The target was a sigma-54 factor interaction domain-containing protein, possibly a single domain of it. Its binding site spanned several helices, a loop and a short strand, with hydrophobic side chains lying among charged ones.

Target sequence: MQSLKKMIQQVAPERATVFVVGETGTGKELVAKALHDASPRTSELFVAVNCAAIPADILESELFGHEKGAFTGAVKERVGKFELANGGTLFLDEITEMPIQLQSKLLRVLQENVVEKLGGNRQISLDVRVVAATNRDPLQAVKEGKLREDLYYRLNVIQLQVPPLRERDRT

Starting minibinder, 83 residues: QPPGRSSREELEQEARREKRFYRQRIRYLRRQIAALEERQRRSGEGLSEAEARELRFLRENLRDVQRASRKVLGVYREEIAAQ

Predicted complex (target, then binder):
């Protein structure tokens, strides 16, 4: 745990994406928050999204936003989480639960640093640091087709392993 | 720390694993870049707009990984030296 804290302090100033790997309940969001708090973005928003907790058909609109009328049921415009986190940090928890089709759109957003709302044509320029997390082995998830290989390599610039609670003796 | 020798050895093993991790990432990115550069040479017309954007993106990602590698391995060097 001390090595993890020191690594967080050293990499938090970097713009590079961080990929946090650890079992459920090990504090991956706390690691992401610590990265944000130790970074130049500390006074900006920290926005978290749990890809497993949001139904797949809603997740796209949560992340990218939508214009009124973009699809059946889009009665109001929505500001997406990327736009909300602009200037700050976006934490994507359980990234391996994101539908593959959305992963390709995420990769384009990371590649181009712009986002478009569903049903809209206007691009919004982004300056967002991304921290992603999963409780799965990322390379195994790639082999199983749960995580795109290209997205994996874009997200996993710095990998931080959070030890399971059973390895963190608190006596 | 009474087991300081053991702690140094563990840090050295971790550093070697991290070095391999970054080498693998760099190799992957270099292969993707090389494939686009070869297509550019063979095409005569150059890369499409989409391919050119991808090449820029891969080059930026490679630079990011290389910088992250230096920072991370630097942490291990400092920790090992402190043992």

Two binder helices formed the interface. Helix 1 lay against target E149, Y153, N156 and Q159. Helix 2 covered target M7, V157 and I158 with nonpolar side chains, set a phenylalanine against Q111 and R154, and made salt bridges to K6, E14 and E112. All structures here were predicted, and every binding outcome was computed from them rather than measured.

Round 1 tried Y22M+E54H+V72Y, which was predicted to be strongly deleterious. Binder V72 had rested against target M7, while Y22 and E54 only grazed the target. The mutant could not be placed reliably. A tyrosine may be too bulky beside M7, but the three mutations were never separated.

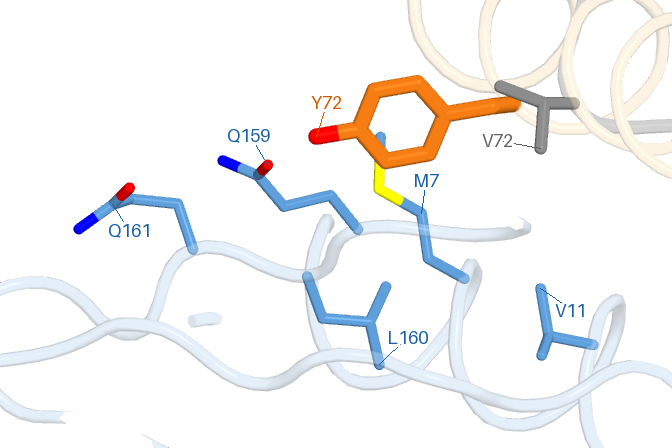
V72Y near target M7, V11 and Q159, with the old side chain in gray, the new one in orange and target residues in blue. Only one of the repeated predictions is pictured each time, with dashes for its possible hydrogen bonds; the discussion ignores those that don't recur across predictions.

Round 2 made V65E alone, and predicted affinity decreased sharply. This helix 2 valine had sat against target V157, and with glutamate there was no dependable binding mode. The likely problem was a charge pushed onto a hydrophobic surface, where it would lose water without gaining a partner.

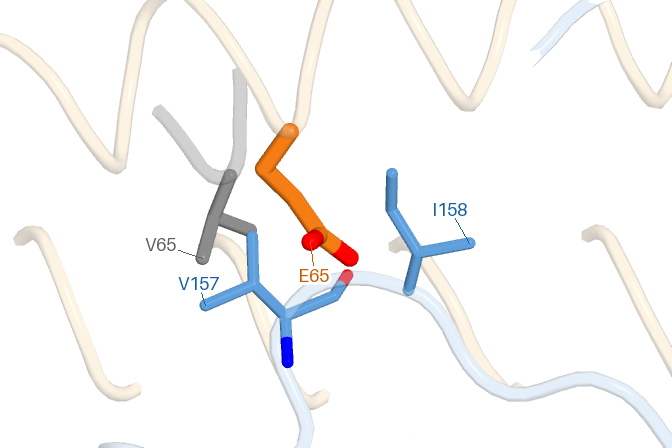
V65E beside target V157 and I158.

In round 3, F57L+V65A+E78G ranked lower than the baseline, which was still the starting design. Binder F57 had contacted target Q111 and R154, V65 had covered V157, and E78 had only brushed K6. The new complex was too uncertain to read. Shrinking two interface side chains could have cost packing, and glycine tends to destabilize helices.

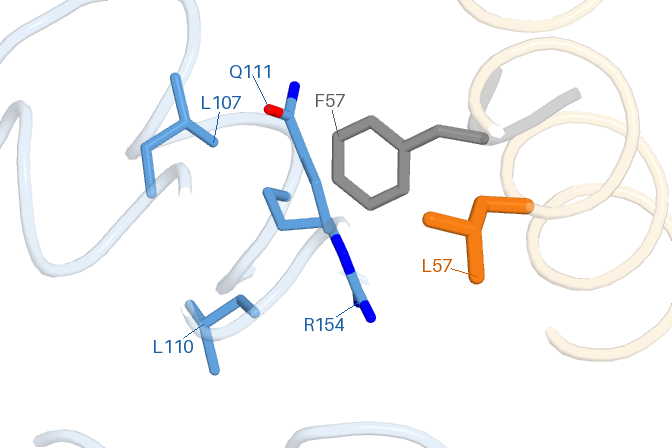
F57L among target L107, L110, Q111 and R154.

Round 4 reversed a charge with R67E and was predicted to be neutral. A salt bridge from helix 2 to target E14 gave way to two negative charges near each other. That looks unfavorable, so the pair probably contributed little, as is common when water screens the charges. The mutation was not kept.

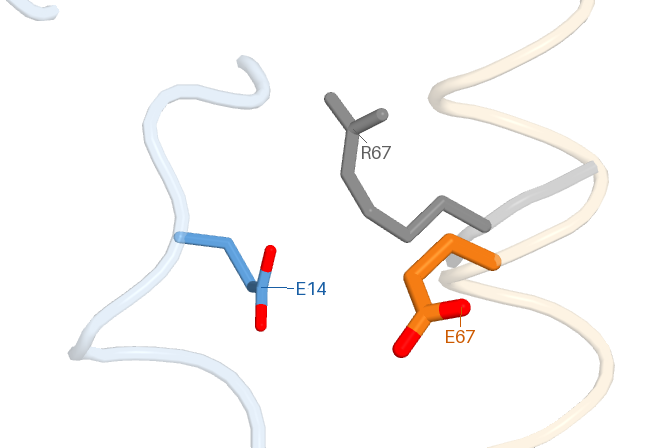
R67E next to target E14.

Round 5 introduced N61R, which was predicted to bind worse. The helix 2 asparagine had made only glancing contacts, whereas arginine hydrogen-bonded to the backbone of target Y153 and R154 and leaned on R154 and V157. Elsewhere, however, binder R53 lost its salt bridge to target E112. Fitting in the long side chain may have disturbed more than the new contacts repaid.

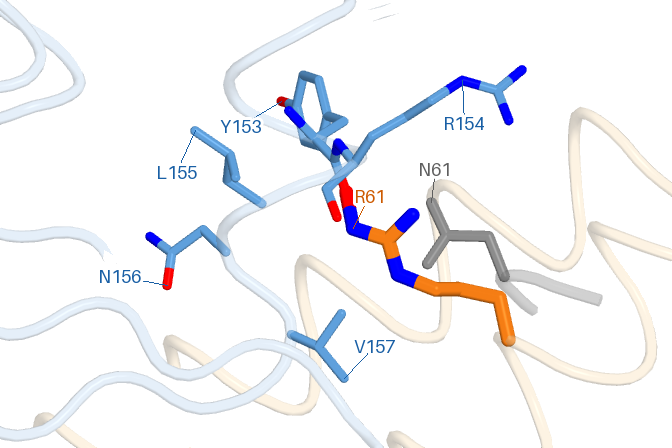
N61R alongside target residues Y153 through V157.

In round 6, Y28K+N61R+K71N came out far behind in the prediction. Binder Y28 had lain against target E149 and Y153, and K71 had paired with target E14. No trustworthy arrangement emerged for the mutant. N61R was already unfavorable alone, and losing the aromatic ring or the lysine may have added to the damage.

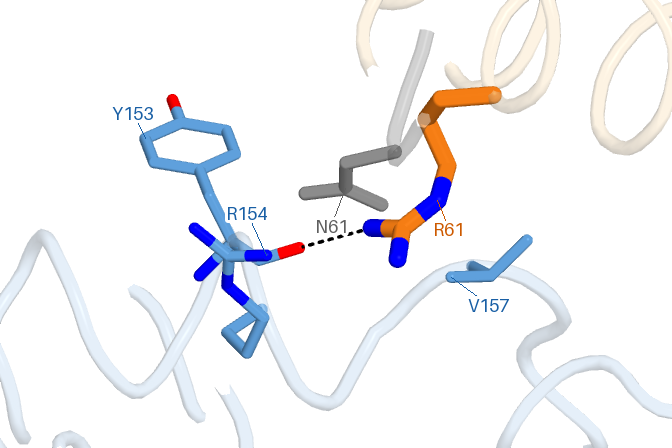
N61R with target Y153, R154 and V157.

Round 7 combined F21Y+F57L+D64Y and ranked far lower. In the baseline, binder F21 met target Q159, F57 met Q111 and R154, and D64 skimmed V157. The mutant's position on the target was uncertain, so its contacts could not show which change mattered.

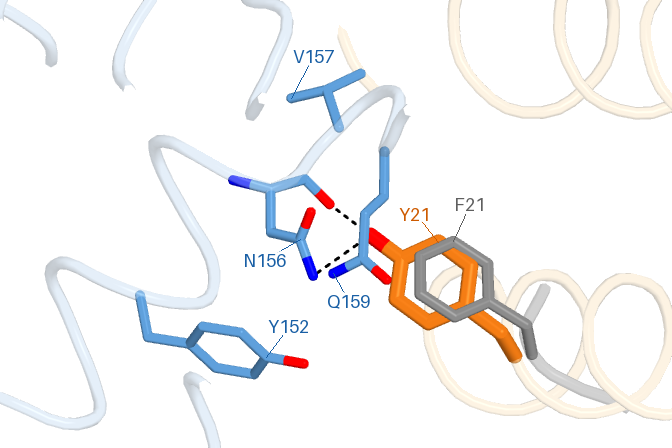
F21Y near target Y152, N156, V157 and Q159.

Round 8 tested F57L by itself, and it was predicted to be deleterious. Where the phenylalanine had pressed against target Q111 and R154, leucine scarcely reached Q111, and the salt bridge from binder R53 to target E112 disappeared too. Hydrophobicity alone was apparently insufficient here. The broad, flat ring probably covered those long target side chains better than a branched leucine could.

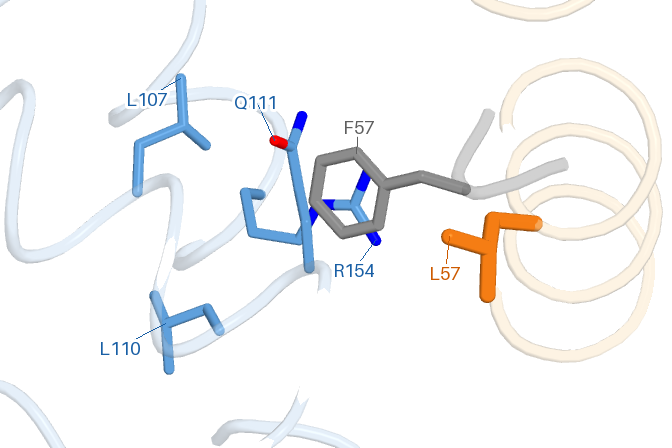
F57L facing target Q111 and R154, with L107 and L110 also drawn.

Round 9, D64A, left predicted affinity about the same. The binder traded a faint contact with target V157 for an equally faint one with A16, suggesting that the aspartate had done little. The starting design remained the baseline.

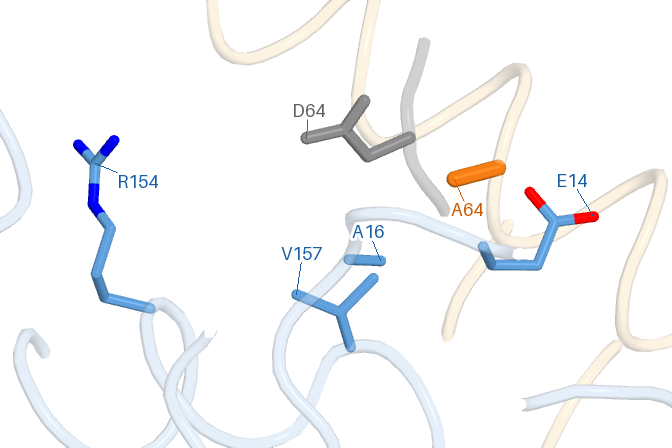
D64A with target E14, A16, R154 and V157.

Round 10 made E79M, and predicted affinity increased greatly. Near the end of helix 2, the glutamate had contacted target K6 and formed a salt bridge with it. Methionine nestled against both S3 and K6. Elsewhere, binder Y22 gained a hydrogen bond to the backbone of target V157, and K71 lost its salt bridge to target E14. Much of a lysine side chain is hydrocarbon, which may explain why a flexible nonpolar partner suited K6. This design became the baseline.

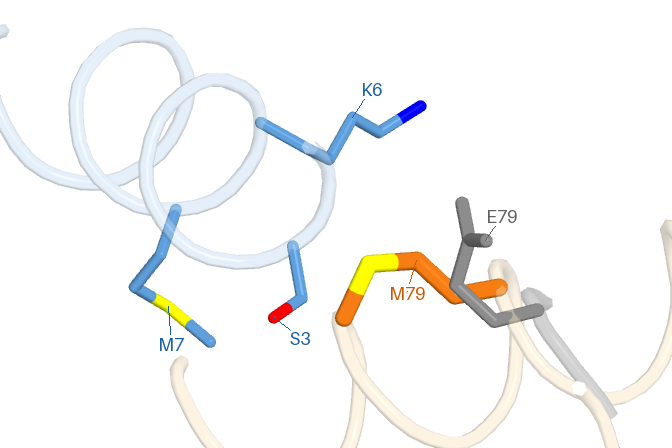
E79M beside target S3, K6 and M7.

Round 11 added F21H+R25S+D64E and came out ahead in the prediction. Binder F21 had no consistent contact in the new baseline, while histidine reached target N156. S25 kept the contact with target Y153 but gave up the arginine's hydrogen bonds to the N156 and V157 backbone. E64, one methylene longer than aspartate, formed a salt bridge with target R154. Either new contact could have helped, but no mutation was tested alone. All three were carried forward with E79M.

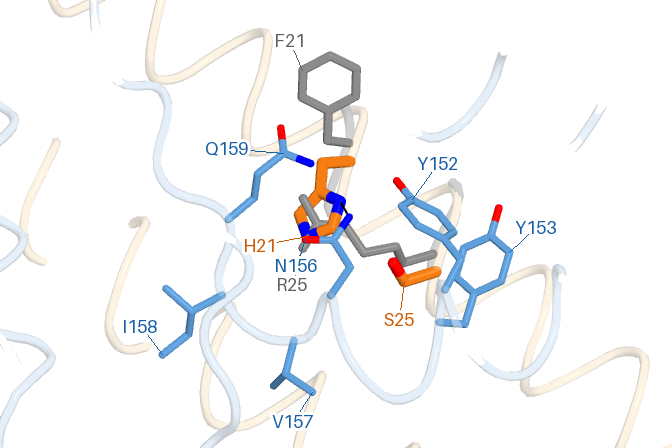
R25S and F21H near target Y153, N156, V157 and Q159.

In round 12, E18I+R67V+M79K was predicted to bind worse than that baseline. Binder E18 had only grazed target Q159 and R67 had paired with target E14, and neither replacement held a contact. K79 hydrogen-bonded to target S3 in place of methionine's packing against S3 and K6. Binder E14, A68 and K71 also lost interactions with target S3, I158 and Q10, respectively. A positive charge near K6 is a plausible culprit, though it was not isolated.

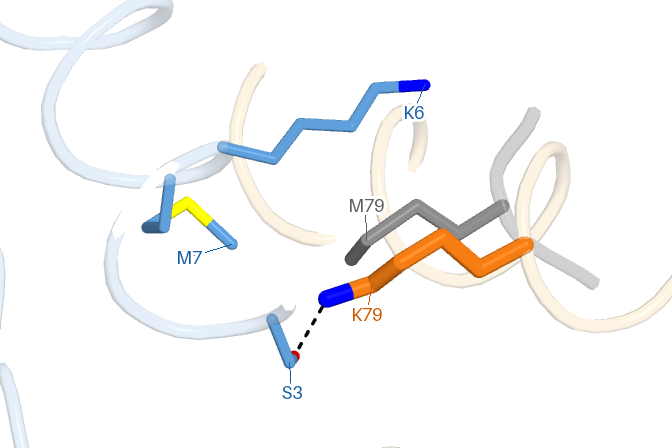
M79K beside target S3, K6 and M7.

Round 13 tried S25E, which ranked lower. Both serine and glutamate touched target Y153 from helix 1, so the contacts did not explain the drop. One possibility is the cost of partly burying a carboxylate.

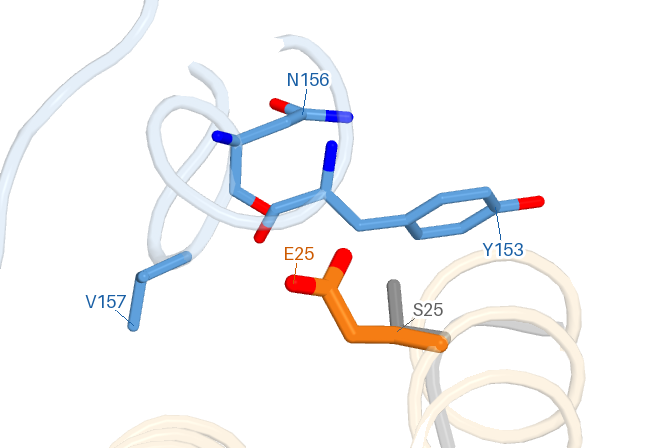
S25E near target Y153, N156 and V157.

Round 14's K71I was predicted to be neutral. The binder lysine had lain along target Q10 and hydrogen-bonded to it, while isoleucine leaned on target E14 instead. The exchange seemed roughly even, and the baseline kept its lysine.

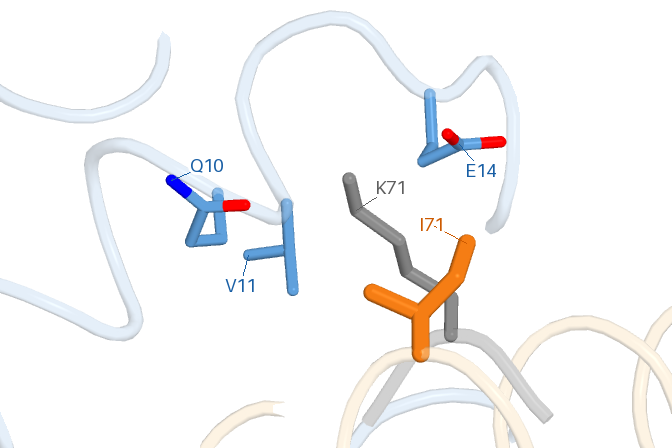
K71I with target Q10, V11 and E14.

With E14I+Y28Q+F57L in round 15, predicted affinity decreased steeply. The binder's own E14 had hydrogen-bonded to target S3, and isoleucine found no lasting partner. Q28 kept target Y153 but lost E149, and L57 kept Q111 but lost E112. Three parts of the interface thinned at once. F57L probably contributed, given round 8, but the shares of the other two were unknown.

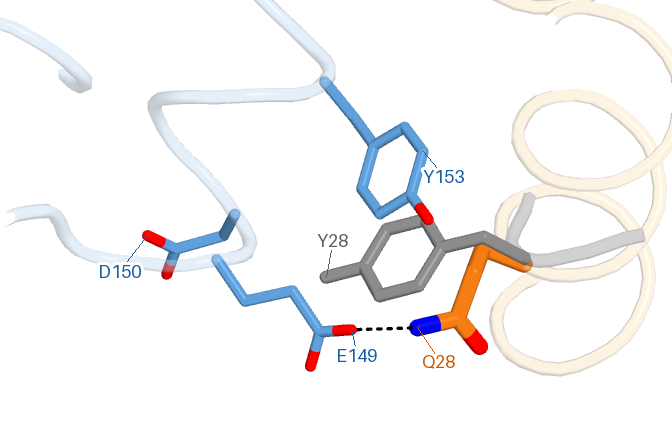
Y28Q next to target E149, D150 and Y153.

Round 16, E14L+S25E+E64R, was predicted to bind much worse. The mutant had no reliable placement, so any explanation is tentative. It removed the binder side chain that bonded to target S3, repeated the unfavorable S25E, and put a positive charge where E64 had paired with target R154.

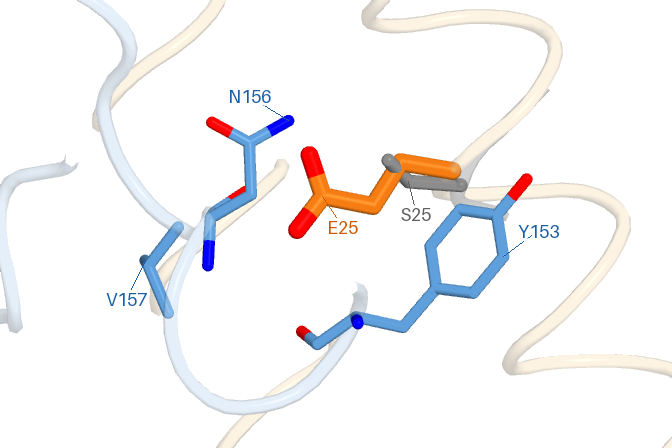
S25E with target Y153, N156 and V157.

Round 17 made N61L, which ranked about level with the baseline. Leucine turned the asparagine's light touch on target R154 into real packing, but binder E64 lost its salt bridge to that same arginine. The two effects may have cancelled, and the mutation was not kept.

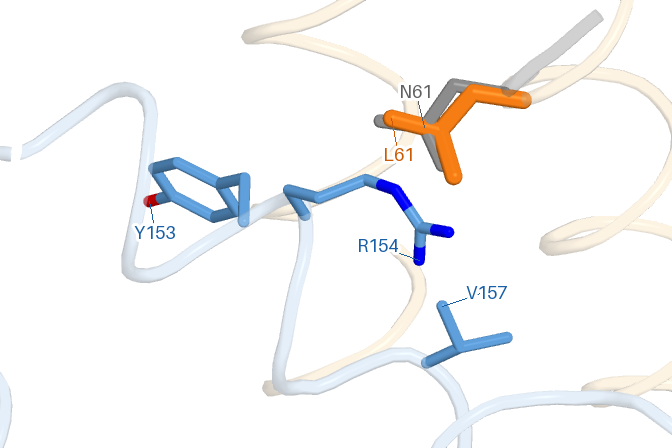
N61L near target Y153, R154 and V157.

The best design overall came from round 11 and carried F21H+R25S+D64E+E79M. It ranked far higher than the start, and its interface was predicted with confidence.

Final sequence: QPPGRSSREELEQEARREKRHYRQSIRYLRRQIAALEERQRRSGEGLSEAEARELRFLRENLREVQRASRKVLGVYREMIAAQ

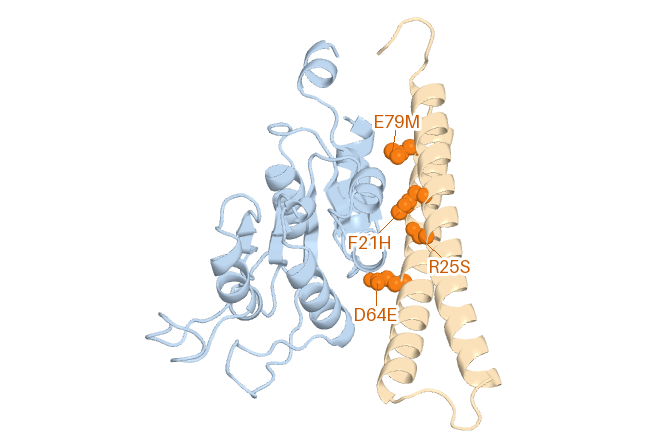
The whole final complex, with the target in pale blue, the binder in pale orange and side chains that differ from the start as orange spheres.

For this target, the predictions favored a nonpolar face on helix 2, with binder V65, A68, V72, V75 and Y76 covering target M7, V157 and I158. The clearest single gain was methionine at 79, against target S3 and K6, and position 57 did better with an aromatic ring than with leucine. On helix 1, the favored design had Y28 against target E149 and Y153, a small serine at 25, H21 against N156, and Y22 bonded to the V157 backbone. Those residues, like E64 opposite target R154, were supported mostly by combined mutations. Positions 67 and 71 tolerated the single substitutions tried, and position 61 accepted leucine.

The predictions argued against glutamate at 65 or 25 and arginine at 61. Less certainly, they also disfavored a bulky ring at 72, lysine at 79, arginine or tyrosine at 64, and the loss of Y28. Overall, they favored well-fitted hydrophobic and aromatic contacts more consistently than extra salt bridges or hydrogen bonds.